# Fitting an antibody to an acidic patch on a helix-turn-helix protein

A surface crowded with glutamate and aspartate is an awkward thing to bind. Carboxylates are well hydrated, so a binder that covers them must replace that water with salt bridges or hydrogen bonds, all while negotiating the arginines scattered among them. This was the problem posed to an antibody Fv by an HTH domain-containing protein from Halococcus thailandensis.

Target sequence: MNDERDEQSGRFKQKYDPEQILEAVREEDGGATASEVADRLDAPRRSIHTRLSQLHEHGRLGKRDVGPSVLWTVADTEER

Starting antibody: VH: EVQLQESGPSLVKPSQTLSLTCSVTGDSNTNNHRSWIRKFPGNKLEYMGYINKYDKPTYHPSLKSRISITRDTSKNQHYLQLSSVTTEDTATYYCANRSQKYWGEGTLVTVSA VL: DIVLTQSPATLSVTPGDSVSLSCRASQSVGVNLHWYQQKSHESPRLLIKYASLLASGIPSRFSGSGSGTDFTLSINSVETEDFGMYFCQQRKKKNPTFGGGTKLEIK

This is the structural model for those sequences.
């Protein structure tokens, strides 16, 4: 139940709106791992990773490799 | 299965420092952003602050001059110190994880002469 | 500080009624708005996160909606265990704030 789609919420096209994912990322100082975002949203890690990758592809997130991990950040459109 | 438990004195005299410990057990991950929240008589909740994974705290603006939040990751504990207390600091104090999904049971601290 | 105003302060209902609780923010919080339930002698329990996401283990009769400044918590067919306090919280800013609460009580 906790890592699968909620049957009762089947009337939504997406279980997690992009803005919800972005807010979860933004709350992690210095960047968020997929596991951290998934834990915060009570969602399967694989599903969250897919959505983080899509947001990155569309320019909403940056990513940075730190050893074996990827850190996601909300994209900075003006500074730095 | 994550469990948080507050501990410390239930009675503190005015002008003293209130010190509380939050102990965390169970299946907590390494994302140890830990926070303190208090509930005043009359059901008013106040977020006091948190300490992040880099040991950098963020505090409620009205408390910055007298609050300290620290942690000891080897003991899986985090701490609240609130100096120069008055009777207006009487409240139930809760610790919580960063997402505030897991809360301690709360501990009532009364500030009284 | 972002002020959250909850209304009504008290809502008296009969089990089986459907209800909506309001939370208004003094400035936009996007979707960074969360709902908690607190029953007598218990710790707060997370119900809804990020405006509309049902927290793990929360019955589907609870739902949340809204974005920006106007938010609603809905309970479809109130059950006896639902009576208690309900608080909204924003975490958009580094100083998270709570609303004043709505008491849901039996009529």
């Amino acid at each position: 139940m906790n890592d699968e789609r909620d049957e009762q919420s089947g009337r939504f096209k997406q279980k997690y709106d992009p803005e919800q994912i972005l807010e979860a990322v933004r709350e992690e100082d210095g960047g968020a791992t997929a596991s951290e975002v998934a834990d915060r949203l009570d969602a399967p890690r694989r599903s969250i990773h897919t959505r983080l990758s899509q947001l990155h592809e569309h320019g909403r997130l940056g990513k940075r490799d730190v050893g074996p991990s990827v850190l996601w950040t909300v994209a900075d459109t003006e500074e730095r | 299965e994550v469990q948080l438990q507050e501990s410390g004195p239930s009675l503190v005299k005015p002008s003293q420092t209130l010190s509380l410990t939050c102990s965390v057990t169970g299946d907590s991950n390494t994302n140890n952003h830990r926070s303190w929240i208090r509930k005043f008589p009359g059901n008013k909740l106040e977020y006091m602050g948190y300490i992040n994974k880099y040991d950098k705290p963020t505090y409620h603006p009205s408390l910055k001059s007298r609050i300290s939040i620290t942690r000891d990751t080897s003991k899986n504990q985090h701490y609240l110190q609130l100096s120069s207390v008055t009777t207006e600091d009487t409240a139930t104090y809760y610790c919580a994880n960063r997402s505030q999904k897991y809360w301690g049971e709360g501990t009532l601290v009364t500030v009284s002469a | 500080d972002i002020v959250l105003t909850q209304s009504p302060a008290t809502l008296s209902v009969t089990p089986g009624d459907s209800v909506s609780l309001s939370c208004r923010a003094s400035q936009s919080v996007g979707v960074n708005l969360h709902w908690y339930q607190q029953k007598s002698h218990e710790s707060p329990r997370l119900l809804i996160k990020y405006a509309s996401l049902l927290a793990s283990g929360i019955p589907s009769r609870f739902s949340g909606s809204g974005s920006g400044t106007d938010f609603t918590l809905s309970i479809n067919s109130v059950e006896t265990e639902d009576f208690g306090m309900y608080f909204c919280q924003q975490r958009k800013k580094k100083n998270p704030t709570f609303g004043g609460g709505t008491k849901l009580e039996i009529k």

Every structure here was computed, and every verdict on binding came from those models rather than from measurement. Residues are numbered sequentially along each chain, not by an antibody convention. Each mutant was compared with the parent sequence, meaning the best design up to that point.

## Mutant 1: light-chain 32 and 50

With serine in place of light-chain Asn32 and glutamate in place of light-chain Tyr50, the antibody was predicted to bind far worse than the parent sequence. Asn32, in CDR-L1, had hydrogen-bonded to target Glu23 and Glu27. Tyr50, in CDR-L2, had lain against target Gln20, Glu23, Ala24 and Leu41 and also bonded to Glu27. The mutant could not be placed reliably, plausibly because a carboxylate had replaced a broad ring among acids.

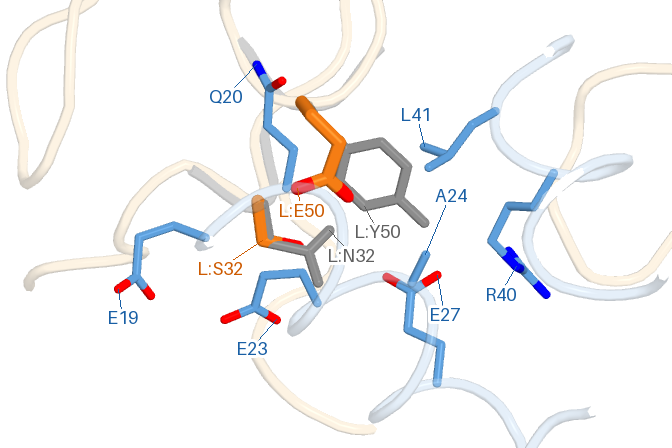
Light-chain Glu50 and Ser32 overlaid on the parent's pose near target Glu23 and Glu27, with old side chains gray, new ones orange and target residues blue. Only one of the repeated predictions is pictured each time, with dashes for its possible hydrogen bonds; a bond that most other predictions lack is treated as absent in the text.

## Mutant 2: heavy-chain 29 and light-chain 32

Serine in place of both heavy-chain Asn29 and light-chain Asn32 seemed, in the model, to hurt binding badly. Position 29, in CDR-H1, had no consistent target contact in either form. The antibody shifted pose, and Ser32 only grazed target Glu36, away from the glutamates that asparagine had held. The contacts did not reveal which mutation drove the move.

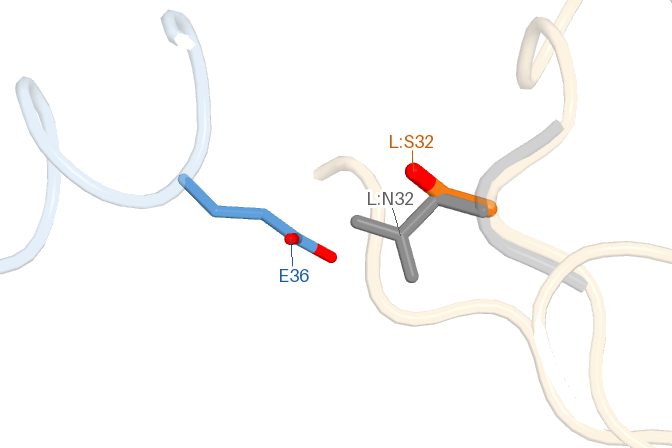
Light-chain serine in place of Asn32 near target Glu36, with the parent overlaid on the new pose.

## Mutant 3: heavy-chain 50 and light-chain 32

Once arginine was introduced in place of heavy-chain Tyr50 and glutamate in place of light-chain Asn32, the predicted interaction weakened. The pose changed again. The CDR-H2 tyrosine had brushed target Asp29, whereas arginine formed a salt bridge with Asp39. Glu32 hydrogen-bonded to target Thr33 but pressed against Glu36, a probably costly meeting of like charges.

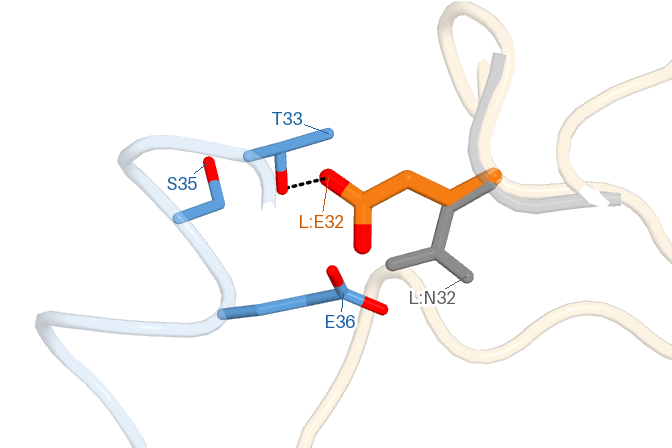
Light-chain glutamate in place of Asn32 near target Thr33 and Glu36, with the parent overlaid on the new pose.

## Mutant 4: light-chain 52 and 55

With phenylalanine in place of light-chain Ser52 and proline in place of light-chain Ala55, computed affinity fell sharply. Ser52 had hydrogen-bonded to target Gln20, while Ala55 had just reached Asp42. No dependable binding mode emerged. Phenylalanine cannot supply serine's hydrogen bond, and proline may have strained CDR-L2.

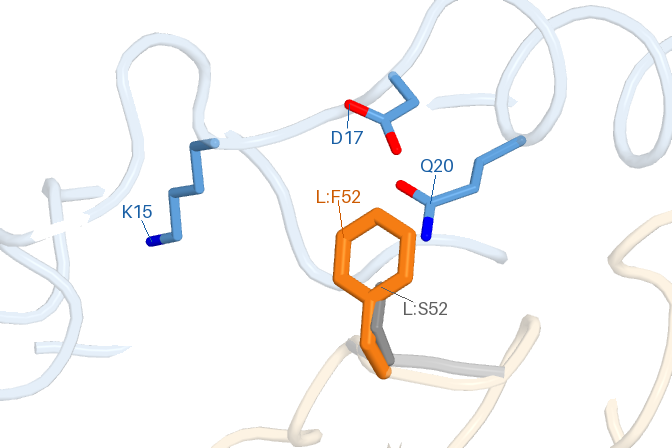
Light-chain phenylalanine in place of Ser52, overlaid on the parent's pose near target Lys15, Asp17 and Gln20.

## Mutant 5: heavy-chain 50 and 54

Phenylalanine in place of both heavy-chain Tyr50 and Tyr54 seemed to do little to predicted binding. Phe50 skimmed target Asp29 as before, and Phe54 settled more closely on Gly30. Heavy-chain Asn52 lost its hydrogen bond to Asp29, while light-chain Ser56 gained one to Asp42. Neither tyrosine hydroxyl appeared essential, and the starting design remained the parent.

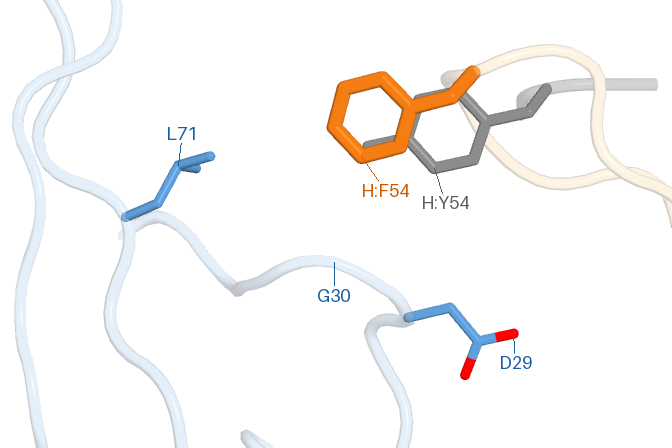
Heavy-chain phenylalanine in place of Tyr54 near target Asp29, Gly30 and Leu71.

## Mutant 6: light-chain 32 and 53

According to the prediction, serine in place of both light-chain Asn32 and Leu53 gave better binding than the parent sequence. Ser32 gave up asparagine's hydrogen bonds but still rested on target Glu23. Ser53 traded leucine's packing on Tyr16 and Gln20 for a hydrogen bond to Gln20, which may suit that polar surface better. Ser32 had also appeared in two poor mutants, so its effect evidently depended on context or was outweighed by its partners. Both mutations were carried forward.

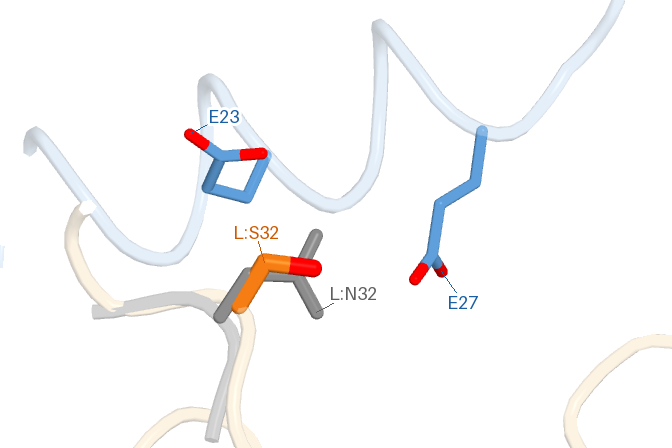
Light-chain serine in place of Asn32 near target Glu23 and Glu27.

## Mutant 7: heavy-chain 99 and light-chain 30

Glycine in place of heavy-chain Ser99, with serine in place of light-chain Gly30, seemed to help modelled binding. The CDR-H3 glycine eased away from target Arg40. In CDR-L1, where Gly30 had made no lasting contact, serine packed and hydrogen-bonded against target Glu23. Light-chain Lys92 and Lys94 also came to rest on Glu23 and Arg80, respectively. The credit could not be divided, and both mutations joined the parent sequence.

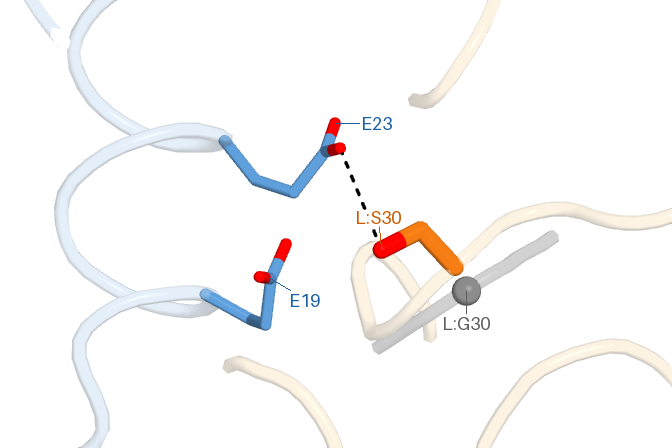
Light-chain serine in place of Gly30 near target Glu19 and Glu23.

## Mutant 8: light-chain 30 and 53

Once arginine stood in place of light-chain Ser30 and alanine in place of light-chain Ser53, the predicted interaction persisted about unaltered. Arg30 formed a salt bridge with target Glu23 but also crowded the positively charged Arg26. Ala53 touched Tyr16 and lost the hydrogen bond to Gln20. Gains and losses may have cancelled, and neither mutation was kept.

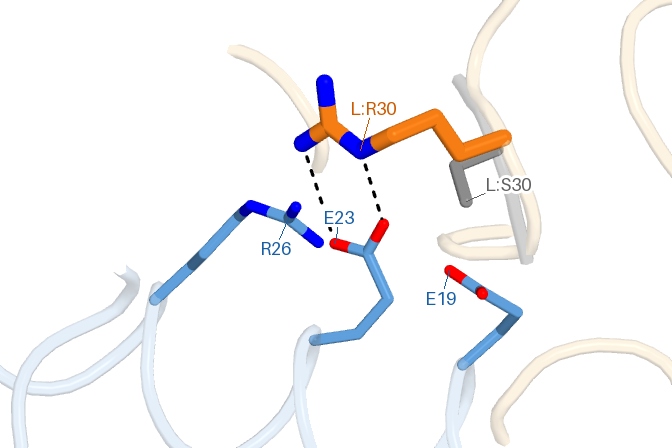
Light-chain arginine in place of Ser30 near target Glu19, Glu23 and Arg26.

## Mutant 9: heavy-chain 33 and light-chain 92

As a result of glutamine in place of heavy-chain His33 and arginine in place of light-chain Lys92, predicted affinity increased. Gln33, like histidine, only skirted the target. Arg92, in CDR-L3, kept lysine's salt bridges to target Glu23 and Glu78 and added packing on Arg26, perhaps because flat guanidinium groups can stack despite their charge. Heavy-chain Lys101 also gained a salt bridge to target Asp39. This pair entered the parent sequence together.

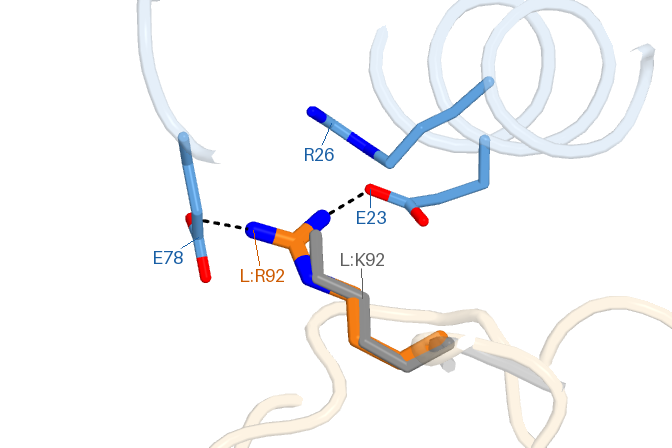
Light-chain arginine in place of Lys92 near target Glu23, Arg26 and Glu78.

## Mutant 10: light-chain 30 and 32

Threonine in place of light-chain Ser30, with glutamate in place of light-chain Ser32, seemed to hurt predicted binding severely. Both serines had sat against target Glu23, and the mutant found no trustworthy placement. Repulsion between Glu32 and the target's acids was a likely contributor, consistent with mutant 3, though threonine's branching could also have mattered.

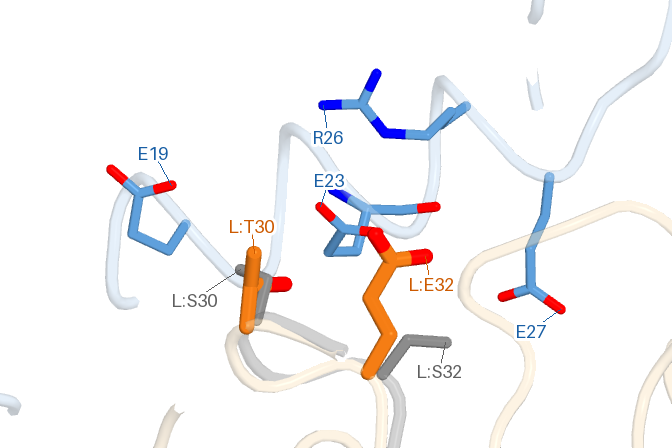
Light-chain Thr30 and Glu32 overlaid on the parent's pose near target Glu19, Glu23, Arg26 and Glu27.

## Mutant 11: heavy-chain 53 and light-chain 50

The mutant with proline in place of heavy-chain Lys53 and aspartate in place of light-chain Tyr50 was predicted to bind far worse than its parent. Lys53 had formed salt bridges with target Glu28 and Glu36 and bonded to the Gly31 backbone. Proline offers no such charge, and aspartate put another acid where tyrosine had bonded to target Glu27. The model could not settle on a complex.

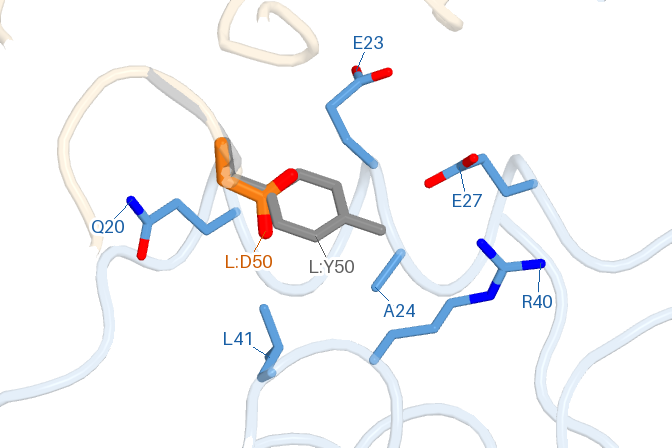
Light-chain aspartate in place of Tyr50, overlaid on the parent's pose near target Gln20, Glu23, Glu27 and Leu41.

## Mutant 12: heavy-chain 98 and light-chain 30

Lysine in place of heavy-chain Arg98, with leucine in place of light-chain Ser30, looked very damaging to computed binding. Leu30 still packed on target Glu23. Arg98, however, had reached from CDR-H3 to target Glu28, Glu36 and Asp39, and lysine retained only Asp39. This suggested that arginine's broad head mattered beyond its charge, although leucine may have shared the blame.

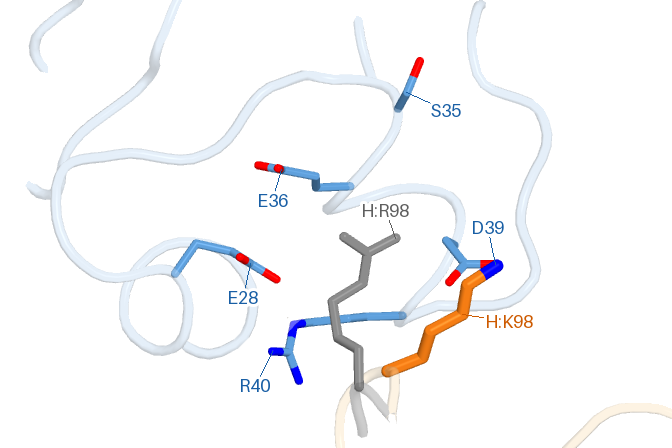
Heavy-chain lysine in place of Arg98 near target Glu28, Glu36, Asp39 and Arg40.

## Mutant 13: light-chain 50 and 92

Once tryptophan was introduced in place of both light-chain Tyr50 and Arg92, the modelled interaction weakened greatly. Trp50 covered much the same surface but lacked the hydrogen bond to target Glu27. Trp92 packed on Glu23 and Arg80 without arginine's salt bridges, and heavy-chain Arg98 lost hold of target Glu28. Aromatic bulk was apparently a poor exchange for polar pairing.

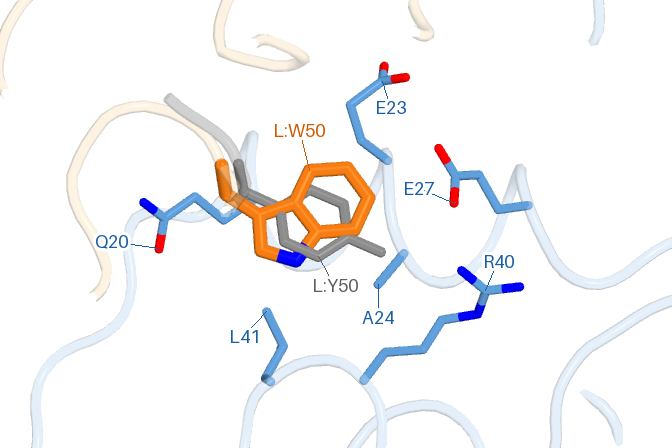
Light-chain tryptophan in place of Tyr50 near target Gln20, Glu23, Glu27 and Leu41.

## Mutant 14: light-chain 53 and 91

With threonine in place of light-chain Ser53 and lysine in place of light-chain Arg91, expected affinity decreased. Thr53 kept the hydrogen bond to target Gln20, and Lys91 kept the salt bridge to Glu27. Position 91 did lose its backbone hydrogen bond to Arg80, and heavy-chain Arg98 slipped from target Glu28, so these conservative swaps may have nudged the wider interface.

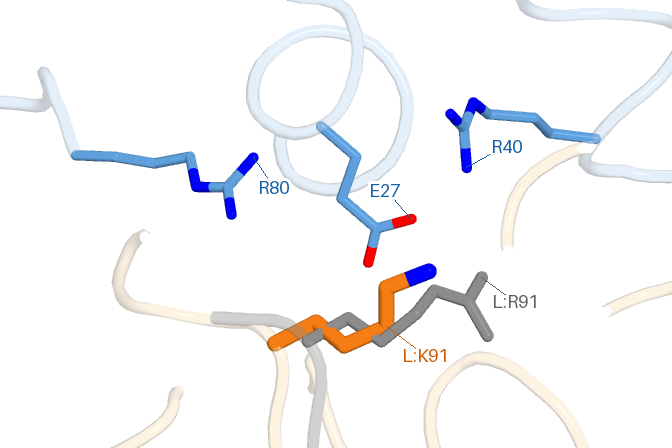
Light-chain lysine in place of Arg91 near target Glu27, Arg40 and Arg80.

## Mutant 15: light-chain 32 and 50

Leucine in place of light-chain Ser32, with phenylalanine in place of light-chain Tyr50, seemed to hurt greatly in the prediction. No credible docking arrangement remained. Phenylalanine lacks the hydroxyl that could bond to target Glu27, and leucine would put nonpolar bulk against Glu23. Either might have left a carboxylate poorly satisfied.

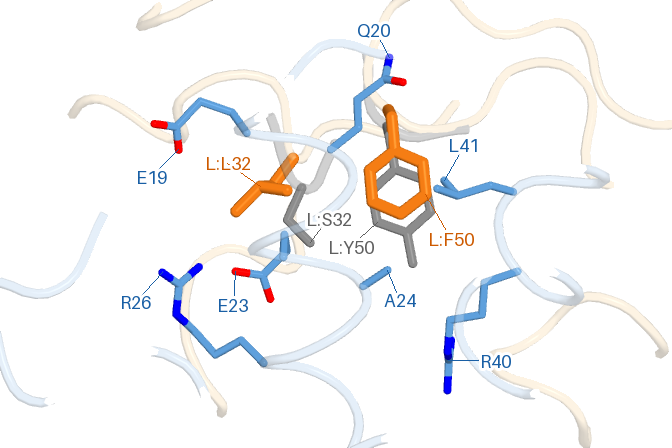
Light-chain Phe50 and Leu32 near target Gln20, Glu23, Arg26 and Leu41.

## What this target wants

The best design was mutant 9, predicted to bind far better than the start, with a confidently modelled interface. It carried heavy-chain Gln33 and Gly99 and light-chain Ser30, Ser32, Ser53 and Arg92.

Final antibody: VH: EVQLQESGPSLVKPSQTLSLTCSVTGDSNTNNQRSWIRKFPGNKLEYMGYINKYDKPTYHPSLKSRISITRDTSKNQHYLQLSSVTTEDTATYYCANRGQKYWGEGTLVTVSA VL: DIVLTQSPATLSVTPGDSVSLSCRASQSVSVSLHWYQQKSHESPRLLIKYASSLASGIPSRFSGSGSGTDFTLSINSVETEDFGMYFCQQRRKKNPTFGGGTKLEIK

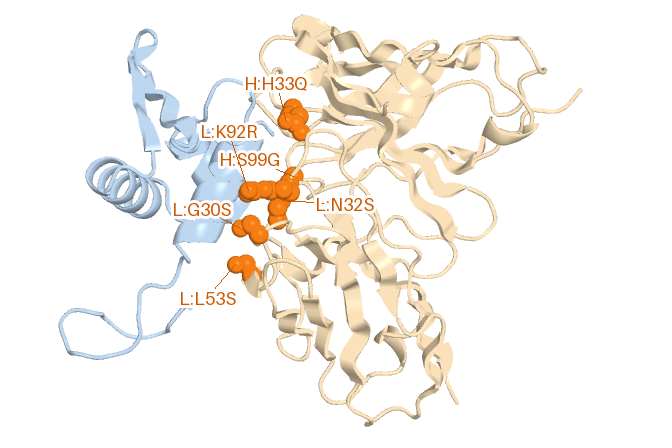
The final complex, with the target pale blue, the antibody pale orange and side chains that differ from the start as orange spheres.

The predictions favored positive side chains that reached several acids at once. Heavy-chain Lys53, Arg98 and Lys101 covered target Glu28, Glu36, Asp39 and Asp42, with light-chain Lys49 also pairing with Asp42. Light-chain Arg91, Arg92 and Lys93 met target Glu27, Glu23 and Glu78. Arginine was preferred to lysine at heavy-chain 98 and light-chain 91 and 92, though each comparison included a second mutation.

Along the target helix bearing Gln20 and Glu23, the models favored light-chain Tyr50, with both its ring and its hydroxyl, flanked by small polar serines at 30, 32, 52 and 53. Every mutant that replaced this tyrosine fared far worse, whereas the heavy-chain tyrosines at 50 and 54 tolerated phenylalanine.

The changes to avoid, on these predictions, were acids at light-chain 32 or 50, nonpolar bulk in place of those serines, and the loss of salt-bridging side chains. Extra positive charge was no guarantee either, as light-chain Arg30 beside target Arg26 came with no net predicted gain.